How does a small helical protein grip a surface where greasy side chains sit right beside charged ones? Covering the first kind is usually rewarding, while burying the second without a partner is costly. That is the puzzle posed by the strands and loops of single-stranded DNA-binding protein, the target of this 84-residue minibinder.

The target sequence: MAQSGINKVILLGNLGQDPEVRYTAGGVPIANVSIATSNSWKDKNSGELVEQTEWHRIVFFNRLAEIVEQYLKKGSKVYVEGQLRTNSWEDKNTGEKKFRTEIVAREMQMLSSRGDMNQQTQDNDVANQSSQISEEEKVPWDDEDIPF

The starting binder: SNIYRSILSDAELDAEFDALWRADQVIQMVDHGGSPAEILEVMRTPEFQAALRYMRNSKDPNLRDLFREMEALRRRLEAEVAAQ

Co-folded model of the target and the binder:
């Protein structure tokens, strides 16, 4: 049978909290991340700016989870590609069927954003490392950042 | 660049992530207090059995370790059911 349908998610957003990282008994890392994406528009009636935020649940496995644990924190801006998957289980105490939809990440790009400045760069990124700006000066990152 | 992705082909990547996700599904069922019988039923599905075969035969030692972890869990859950 031919494959039918496309299950693809693409997100660009910011982490709402530090990643929650856990390990299987055998040591395989699993990282859970919440990413916020926001839209804003002008209310037709009032003329005021309205902002709406969507939260997305992402899980990273294995090598990607290691990178998430090492480099991402609250506020980090990331680009993620993945697939939707829904887990279900029966709550032991209530008997209720529970569902959780998450995005299983397949690819991730860390973006150098303002939200990352104080963690990745530390207090000395004004020093030698930040001053190695040959690439950065040619391609300033999205005004403060370079879009990927 | 900063792109982080497995070096696997698209088909291998799909199989690997499916296997990892299914193993994590079972782990989460245990963590949420799911019944041993229900968890064992999930582990016996053809989809989960395919995931186990992928883990067992993987070149990645992490996946082979995960296979052994899943087999140990299965045995523990079977013992719990038998004790009921």
């Amino acid at each position: 049978m031919a494959q039918s349908g496309i299950n693809k998610v693409i997100l660009l957003g910011n982490l709402g909290q530090d990643p929650e990282v856990r390990y299987t008994a055998g040591g395989v890392p699993i990282a859970n991340v919440s990413i916020a994406t926001s839209n804003s528009w002008k209310d037709k009636n009032s003329g005021e700016l309205v902002e709406q935020t969507e939260w997305h649940r992402i899980v990273f496995f294995n090598r990607l989870a290691e990178i998430v644990e090492q480099y991402l924190k609250k506020g980090s801006k990331v680009y993620v590609e993945g697939q939707l998957r829904t887990n279900s289980w029966e709550d032991k105490n209530t008997g209720e069927k529970k569902f959780r939809t998450e995005i299983v990440a397949r690819e991730m790009q860390m973006l150098s954003s303002r939200g990352d400045m104080n963690q990745q760069t530390q207090d000395n990124d004004v020093a030698n490392q930040s001053s190695q700006i040959s690439e950065e000066e040619k391609v300033p990152w999205d005004d403060e950042d370079i879009p990927f | 660049s900063n792109i982080y992705r497995s070096i696997l082909s698209d088909a291998e990547l799909d199989a690997e992530f499916d296997a990892l996700w299914r193993a994590d599904q079972v782990i989460q069922m245990v963590d949420h207090g799911g019944s041993p019988a229900e968890i064992l039923e999930v582990m016996r599905t053809p989809e989960f059995q395919a995931a186990l075969r992928y883990m067992r035969n993987s070149k990645d030692p992490n996946l082979r370790d995960l296979f052994r972890e899943m087999e140990a869990l299965r045995r523990r859950l079977e013992a719990e059911v038998a004790a009921q």

All structures and outcomes here are computed: they describe the predicted quality of the interface, and no experiment supports them. Each variant is built on the best design so far, the current lead, and compared with it.

Problem: Binder W21 lies against target F61, R85, T86, N87 and V104 and hydrogen bonds to E102. Binder D24 touches target I30 and F61 and forms a salt bridge with R22. What happens with W21->H and D24->E?

Solution: Computed binding goes down sharply, and the binder can no longer be placed reliably. Histidine probably cannot cover the surface that tryptophan spans, although the longer acid may share the blame.

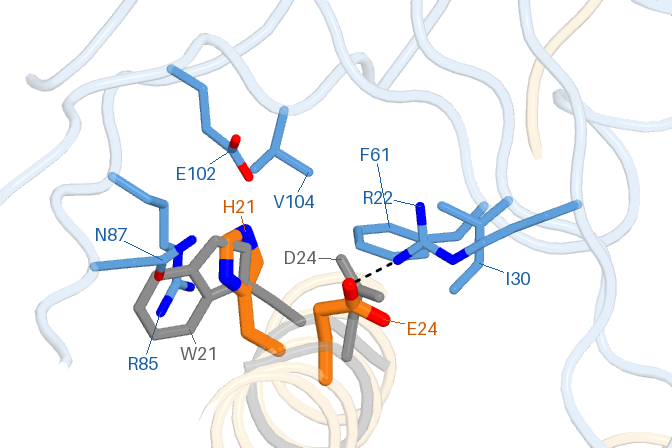
W21->H and D24->E, with old side chains in gray, new ones in orange and target residues, including R22, F61 and E102, in blue. Each close-up shows one of several predicted models, with close polar atoms joined by dashes; a bond that most other predictions lack is treated as absent in the text.

Problem: Binder N2 grazes target M108, Q109, M110 and F148, while binder L13 rests on target R106. How do N2->E and L13->F fare?

Solution: Predicted binding is reduced. Both positions keep similar contacts, but hydrogen bonds to target E102 and N62 disappear elsewhere. The bulkier phenylalanine may shift the first helix, though neither mutation is tested alone.

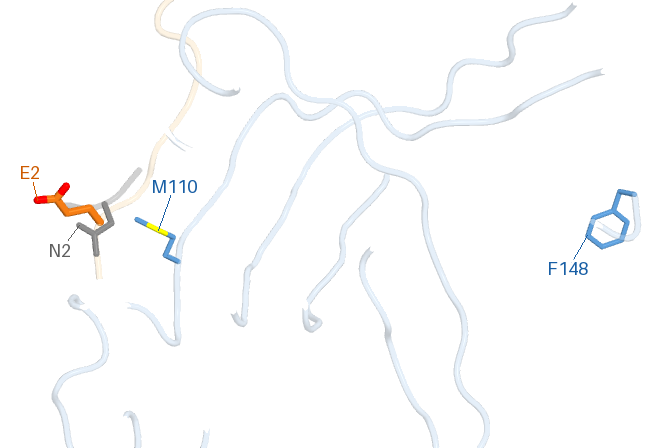
N2->E beside target M110 and F148.

Problem: Binder D24, on the first helix, pairs with target R22 next to I30 and F61. What does D24->Y do?

Solution: It is predicted to boost binding, and this variant becomes the current lead. The salt bridge goes, but the ring lies against target I30, V59, F61 and E102, with hydrogen bonds to N32 and E102. Tyrosine seems to suit this mixed patch, offering a ring to the nonpolar side chains and a hydroxyl to their polar neighbors.

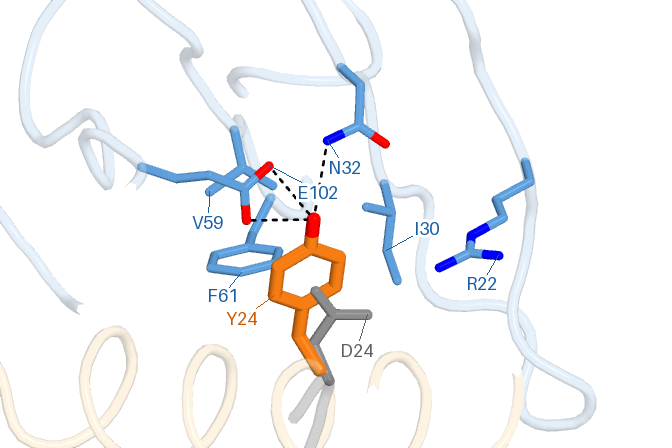
D24->Y among target R22, I30, N32, V59, F61 and E102.

Problem: Binder E38, on the second helix, touches target W89, pairs with K97 and hydrogen bonds to the backbone of E90, close to that residue's negative charge. Does E38->Q matter?

Solution: Predicted binding is unchanged, so the current lead stays. Glutamine keeps the tryptophan contact and the backbone bond. Removing a repulsion and a salt bridge together may simply cancel out.

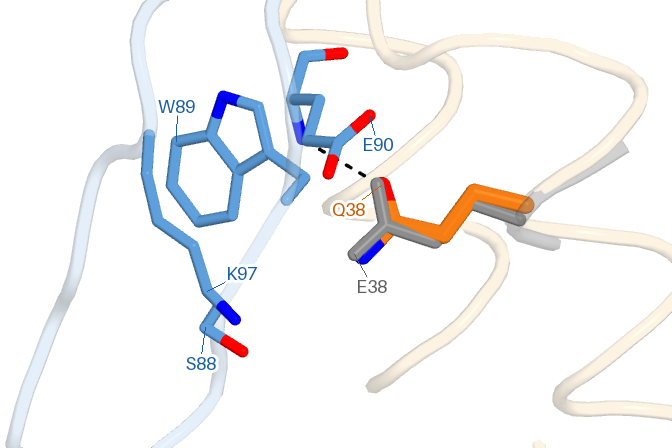
E38->Q near target W89, E90 and K97.

Problem: Binder N62, on the fourth helix, sits against target G27. What follows from N62->D?

Solution: Computed binding holds steady. The aspartate only brushes target G26, G27 and V28, suggesting that the original contact contributes little.

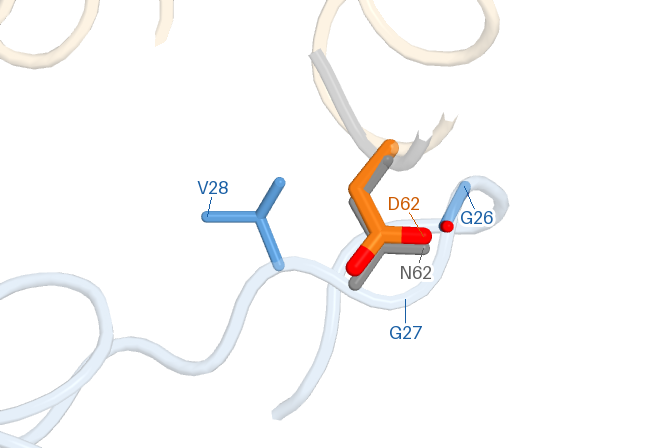
N62->D beside target G26, G27 and V28.

Problem: Binder L20 leans on target F61. How does the interface respond to the polar replacement L20->N?

Solution: The mutation is predicted to be harmless. Asparagine still meets target F61. Three hydrogen bonds vanish elsewhere while binder F17 and I27 gain packing, which may balance the loss.

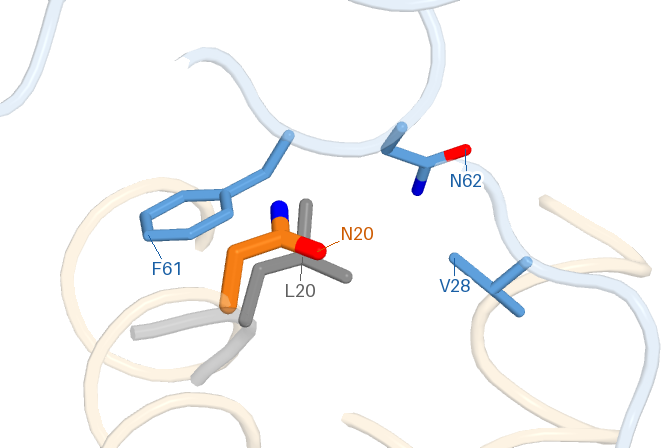
L20->N with target V28, F61 and N62.

Problem: Binder Y24 covers the target patch around I30, V59 and F61, and binder E38 meets target W89, E90 and K97. What comes of Y24->Q with E38->L?

Solution: The pair is predicted to be very harmful, leaving no dependable model of the complex. Losing the ring is a plausible cause, but leucine also removes a polar side chain from position 38, and the effects cannot be separated.

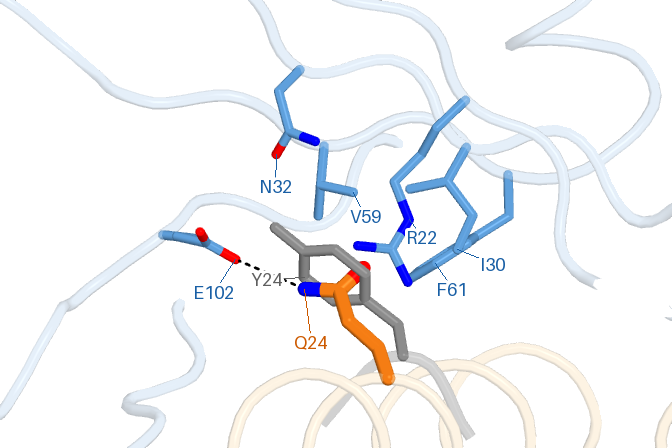
Y24->Q amid target I30, N32, V59, F61 and E102.

Problem: Binder Y24 combines its packing with hydrogen bonds to target N32 and E102, while binder L66 touches target T24 and V28. What about Y24->R and L66->M?

Solution: Computed binding goes down. Methionine keeps the leucine's partners, and arginine retains most of the tyrosine's contacts while forming a salt bridge with target E102. However, binder Q25 and Q28 lose contacts with target N87, W89 and E102. A flexible, charged chain may fit here less well than a ring, though methionine could also contribute.

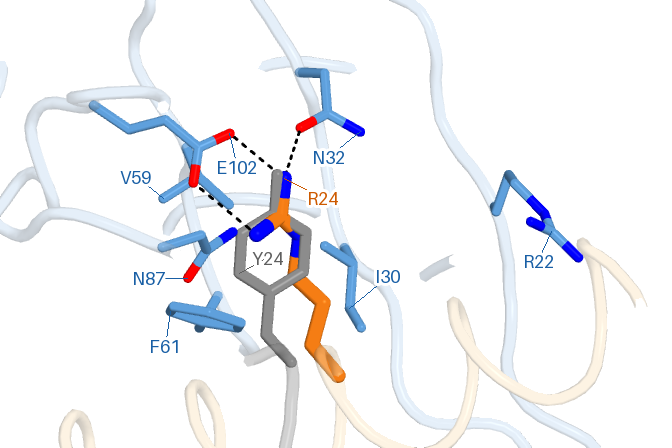
Y24->R with target R22, I30, F61, N87 and E102.

Problem: Binder D65 lies against target G26 in a loop. Does D65->L make a difference?

Solution: Predicted binding stays about the same. Leucine touches the same glycine, which has no side chain and probably offers little nonpolar surface to bury.

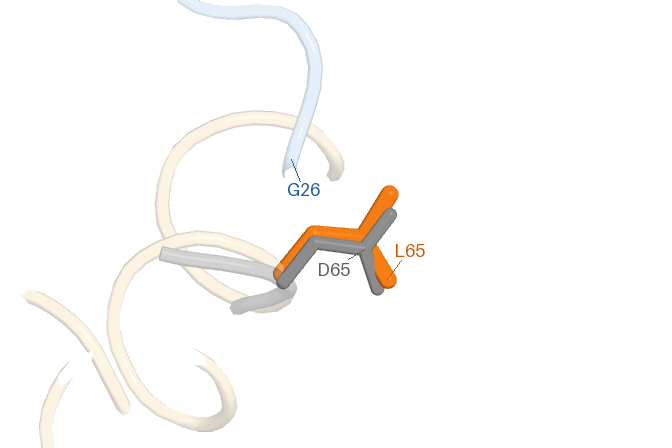
D65->L next to target G26.

Problem: Binder I7 has no stable contact with the target, and binder G34 skims target W89 and E90. What do the loop mutations I7->N and G34->A bring?

Solution: Predicted binding is improved, and both enter the current lead. Alanine now rests on target W89, while binder N7 still has no lasting partner. A methyl group against the aromatic ring is an appealing explanation, but the gain belongs to the pair.

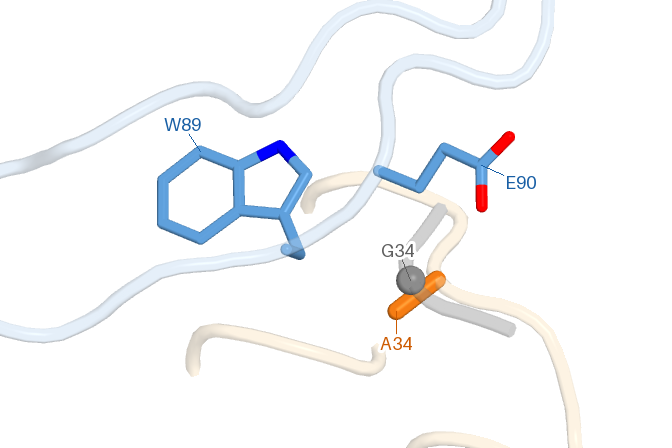
G34->A beside target W89 and E90.

Problem: Binder D31 forms a salt bridge with target R22. Binder E69 touches target A25 and hydrogen bonds to the backbone of A25 and G26. How do D31->Y and E69->Y perform?

Solution: They are predicted to diminish binding. Binder Y31 scarcely reaches target I146, and binder Y69 touches target A25 without the hydrogen bonds. Binder I3 and Y4 also lose contacts. The rings apparently bury too little to repay the lost polar interactions.

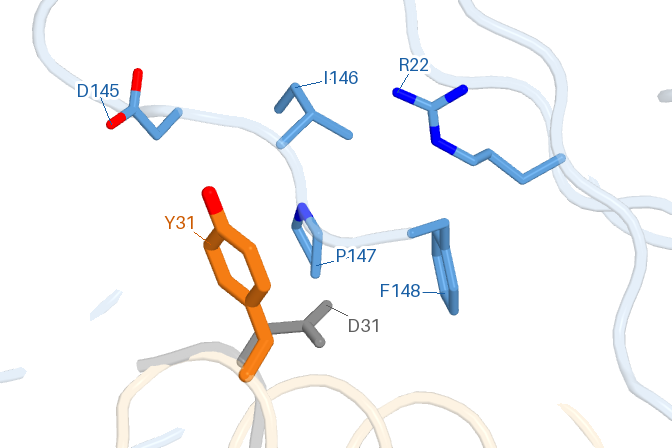
D31->Y with target R22 and the tail from D145 to F148.

Problem: Binder Y24 still occupies the patch around target F61, and binder E38 touches target W89 and bonds to the E90 backbone. Where do Y24->Q and E38->I take the design?

Solution: Predicted binding is greatly reduced, and no trustworthy bound arrangement emerges. Both variants containing Y24->Q behave this way, which points toward the tyrosine, but both also make position 38 hydrophobic.

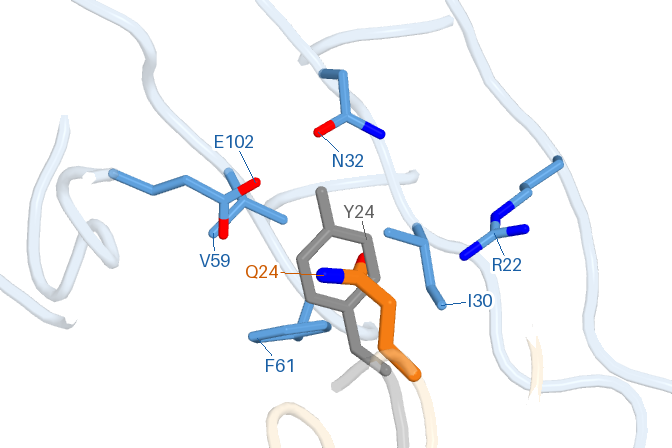
Y24->Q near target R22, I30, V59, F61 and E102.

Problem: Binder F17 rests on target R106, and binder D65 on target G26. What is the effect of F17->L with D65->G?

Solution: Computed binding goes up, and the current lead takes on both mutations. Leucine contacts target V104 as well as R106, while glycine hardly meets target G26. Binder N2 and D10 gain hydrogen bonds to target M110 and R106, respectively, though a few other contacts are lost. Leucine may let the helix settle better against the strand, but the glycine's share is unknown.

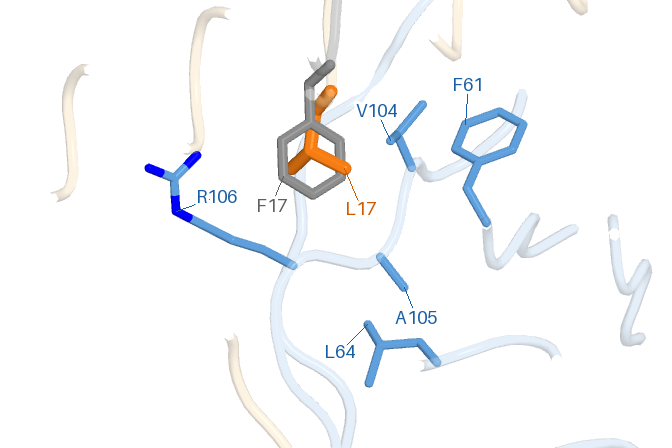
F17->L among target F61, L64, V104 and R106.

Problem: Binder N7 makes no persistent contact with the target. Does the more flexible N7->G change anything?

Solution: Predicted binding is unchanged. Glycine finds no partner either, consistent with a position outside the interface.

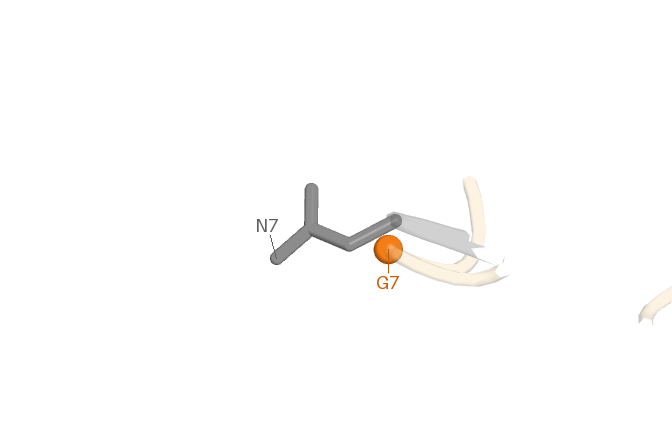
N7->G, with no target residue close enough to draw.

Problem: Binder D18 forms a salt bridge with target R85, and binder H32 lies on target W89. What results from D18->Q and H32->V?

Solution: Computed binding stays level. Valine maintains the tryptophan contact, while glutamine only grazes target R85. The salt bridge appears dispensable in this setting, perhaps because water competes for both charges.

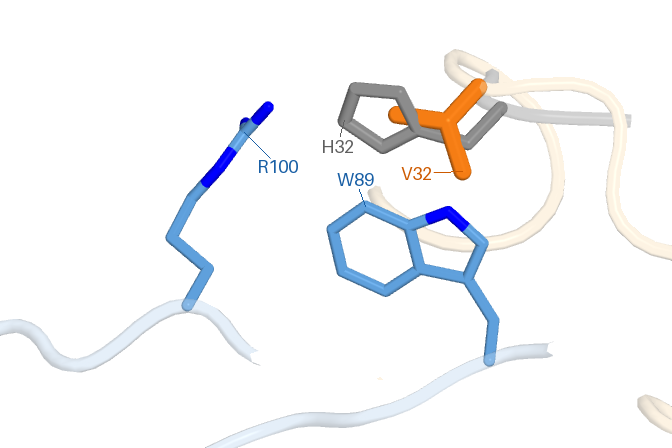
H32->V near target W89 and R100.

Problem: Binder Y4 touches target I67, M108 and M110 and pairs backbone to backbone with M108. Binder H32 contacts target W89. How do Y4->D and H32->M turn out?

Solution: Together they are predicted to be harmless. Methionine stays on target W89, but the aspartate has no stable contact, and binder N2 releases target M110. A new salt bridge between binder D10 and target R106 may compensate, though the contacts do not fully explain the result.

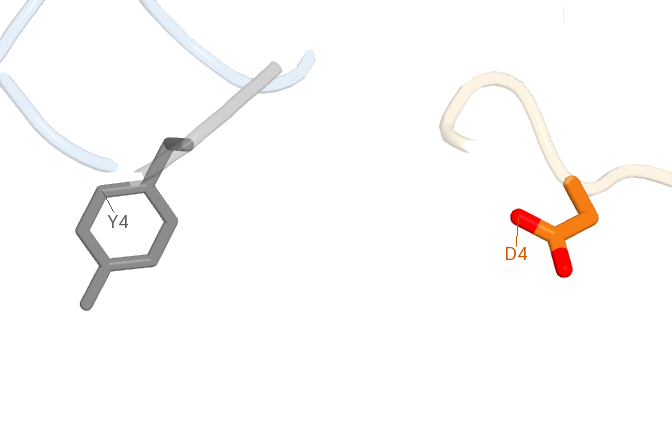
Y4->D, with the old binder laid onto the new pose and no target residue near enough to draw.

Problem: In the current lead, binder A34 now only brushes target W89. What does A34->E do?

Solution: Computed binding hardly moves. The glutamate lies on target W89 and bonds to the E90 backbone despite the nearby like charge, while binder E38 loses those same contacts. One glutamate seems to take over the other's job.

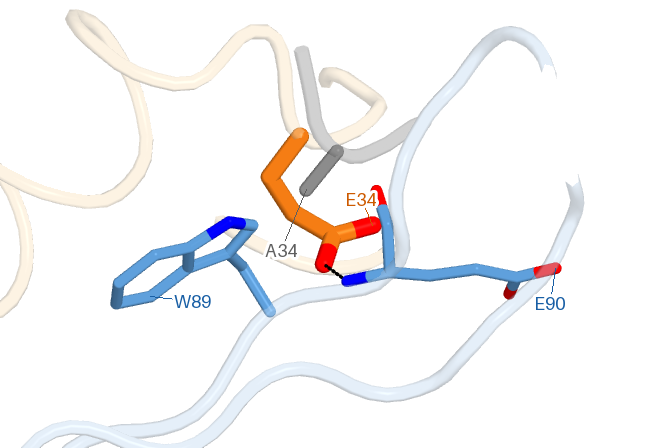
A34->E beside target W89 and E90.

Problem: Binder I3 touches target Q109, and binder L20 touches target F61. What happens with I3->L and L20->M?

Solution: Predicted binding is essentially unchanged. Binder L3 makes only glancing contacts, while methionine reaches target F61 and N62. Small losses and gains plausibly offset each other.

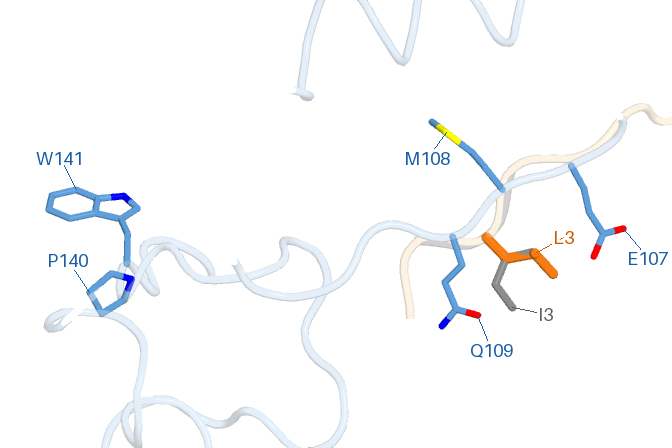
I3->L near target E107, M108 and Q109.

The best design overall carries I7->N, F17->L, D24->Y, G34->A and D65->G. Its predicted binding is greatly improved over the start, and its interface is modelled with confidence.

Its sequence: SNIYRSNLSDAELDAELDALWRAYQVIQMVDHGASPAEILEVMRTPEFQAALRYMRNSKDPNLRGLFREMEALRRRLEAEVAAQ

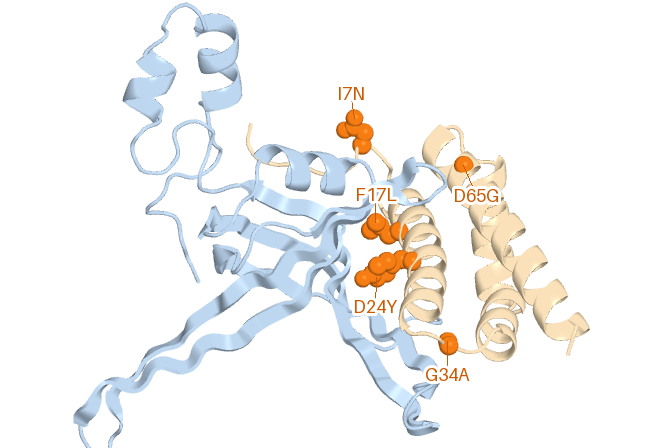
The final complex, with the target in pale blue, the binder in pale orange and side chains that differ from the start as orange spheres.

So what does this target want? The predictions favor a first helix that lays nonpolar and aromatic side chains across the target's strands. The clearest preference is tyrosine at binder position 24, covering target I30, V59 and F61 while hydrogen bonding to N32 and E102. The large ring of binder W21 along target R85 to N87, leucine at 17 against target V104 and R106, and alanine at 34 near target W89 also appear favorable, although that evidence comes from paired mutations.

Around this center, the predictions favor polar partners: an acid at binder position 31 for target R22, glutamate or glutamine at 38 for the target E90 backbone, and glutamate at 69 for the target loop at A25 and G26. Binder positions 3, 4, 7, 18, 20, 32, 62 and 65 look more forgiving. The combinations to avoid, as far as predicted binding goes, are those that shrink binder W21, replace Y24, make position 38 hydrophobic, exchange the acids at 31 and 69 for rings, or pair an acid at 2 with a bulky ring at 13.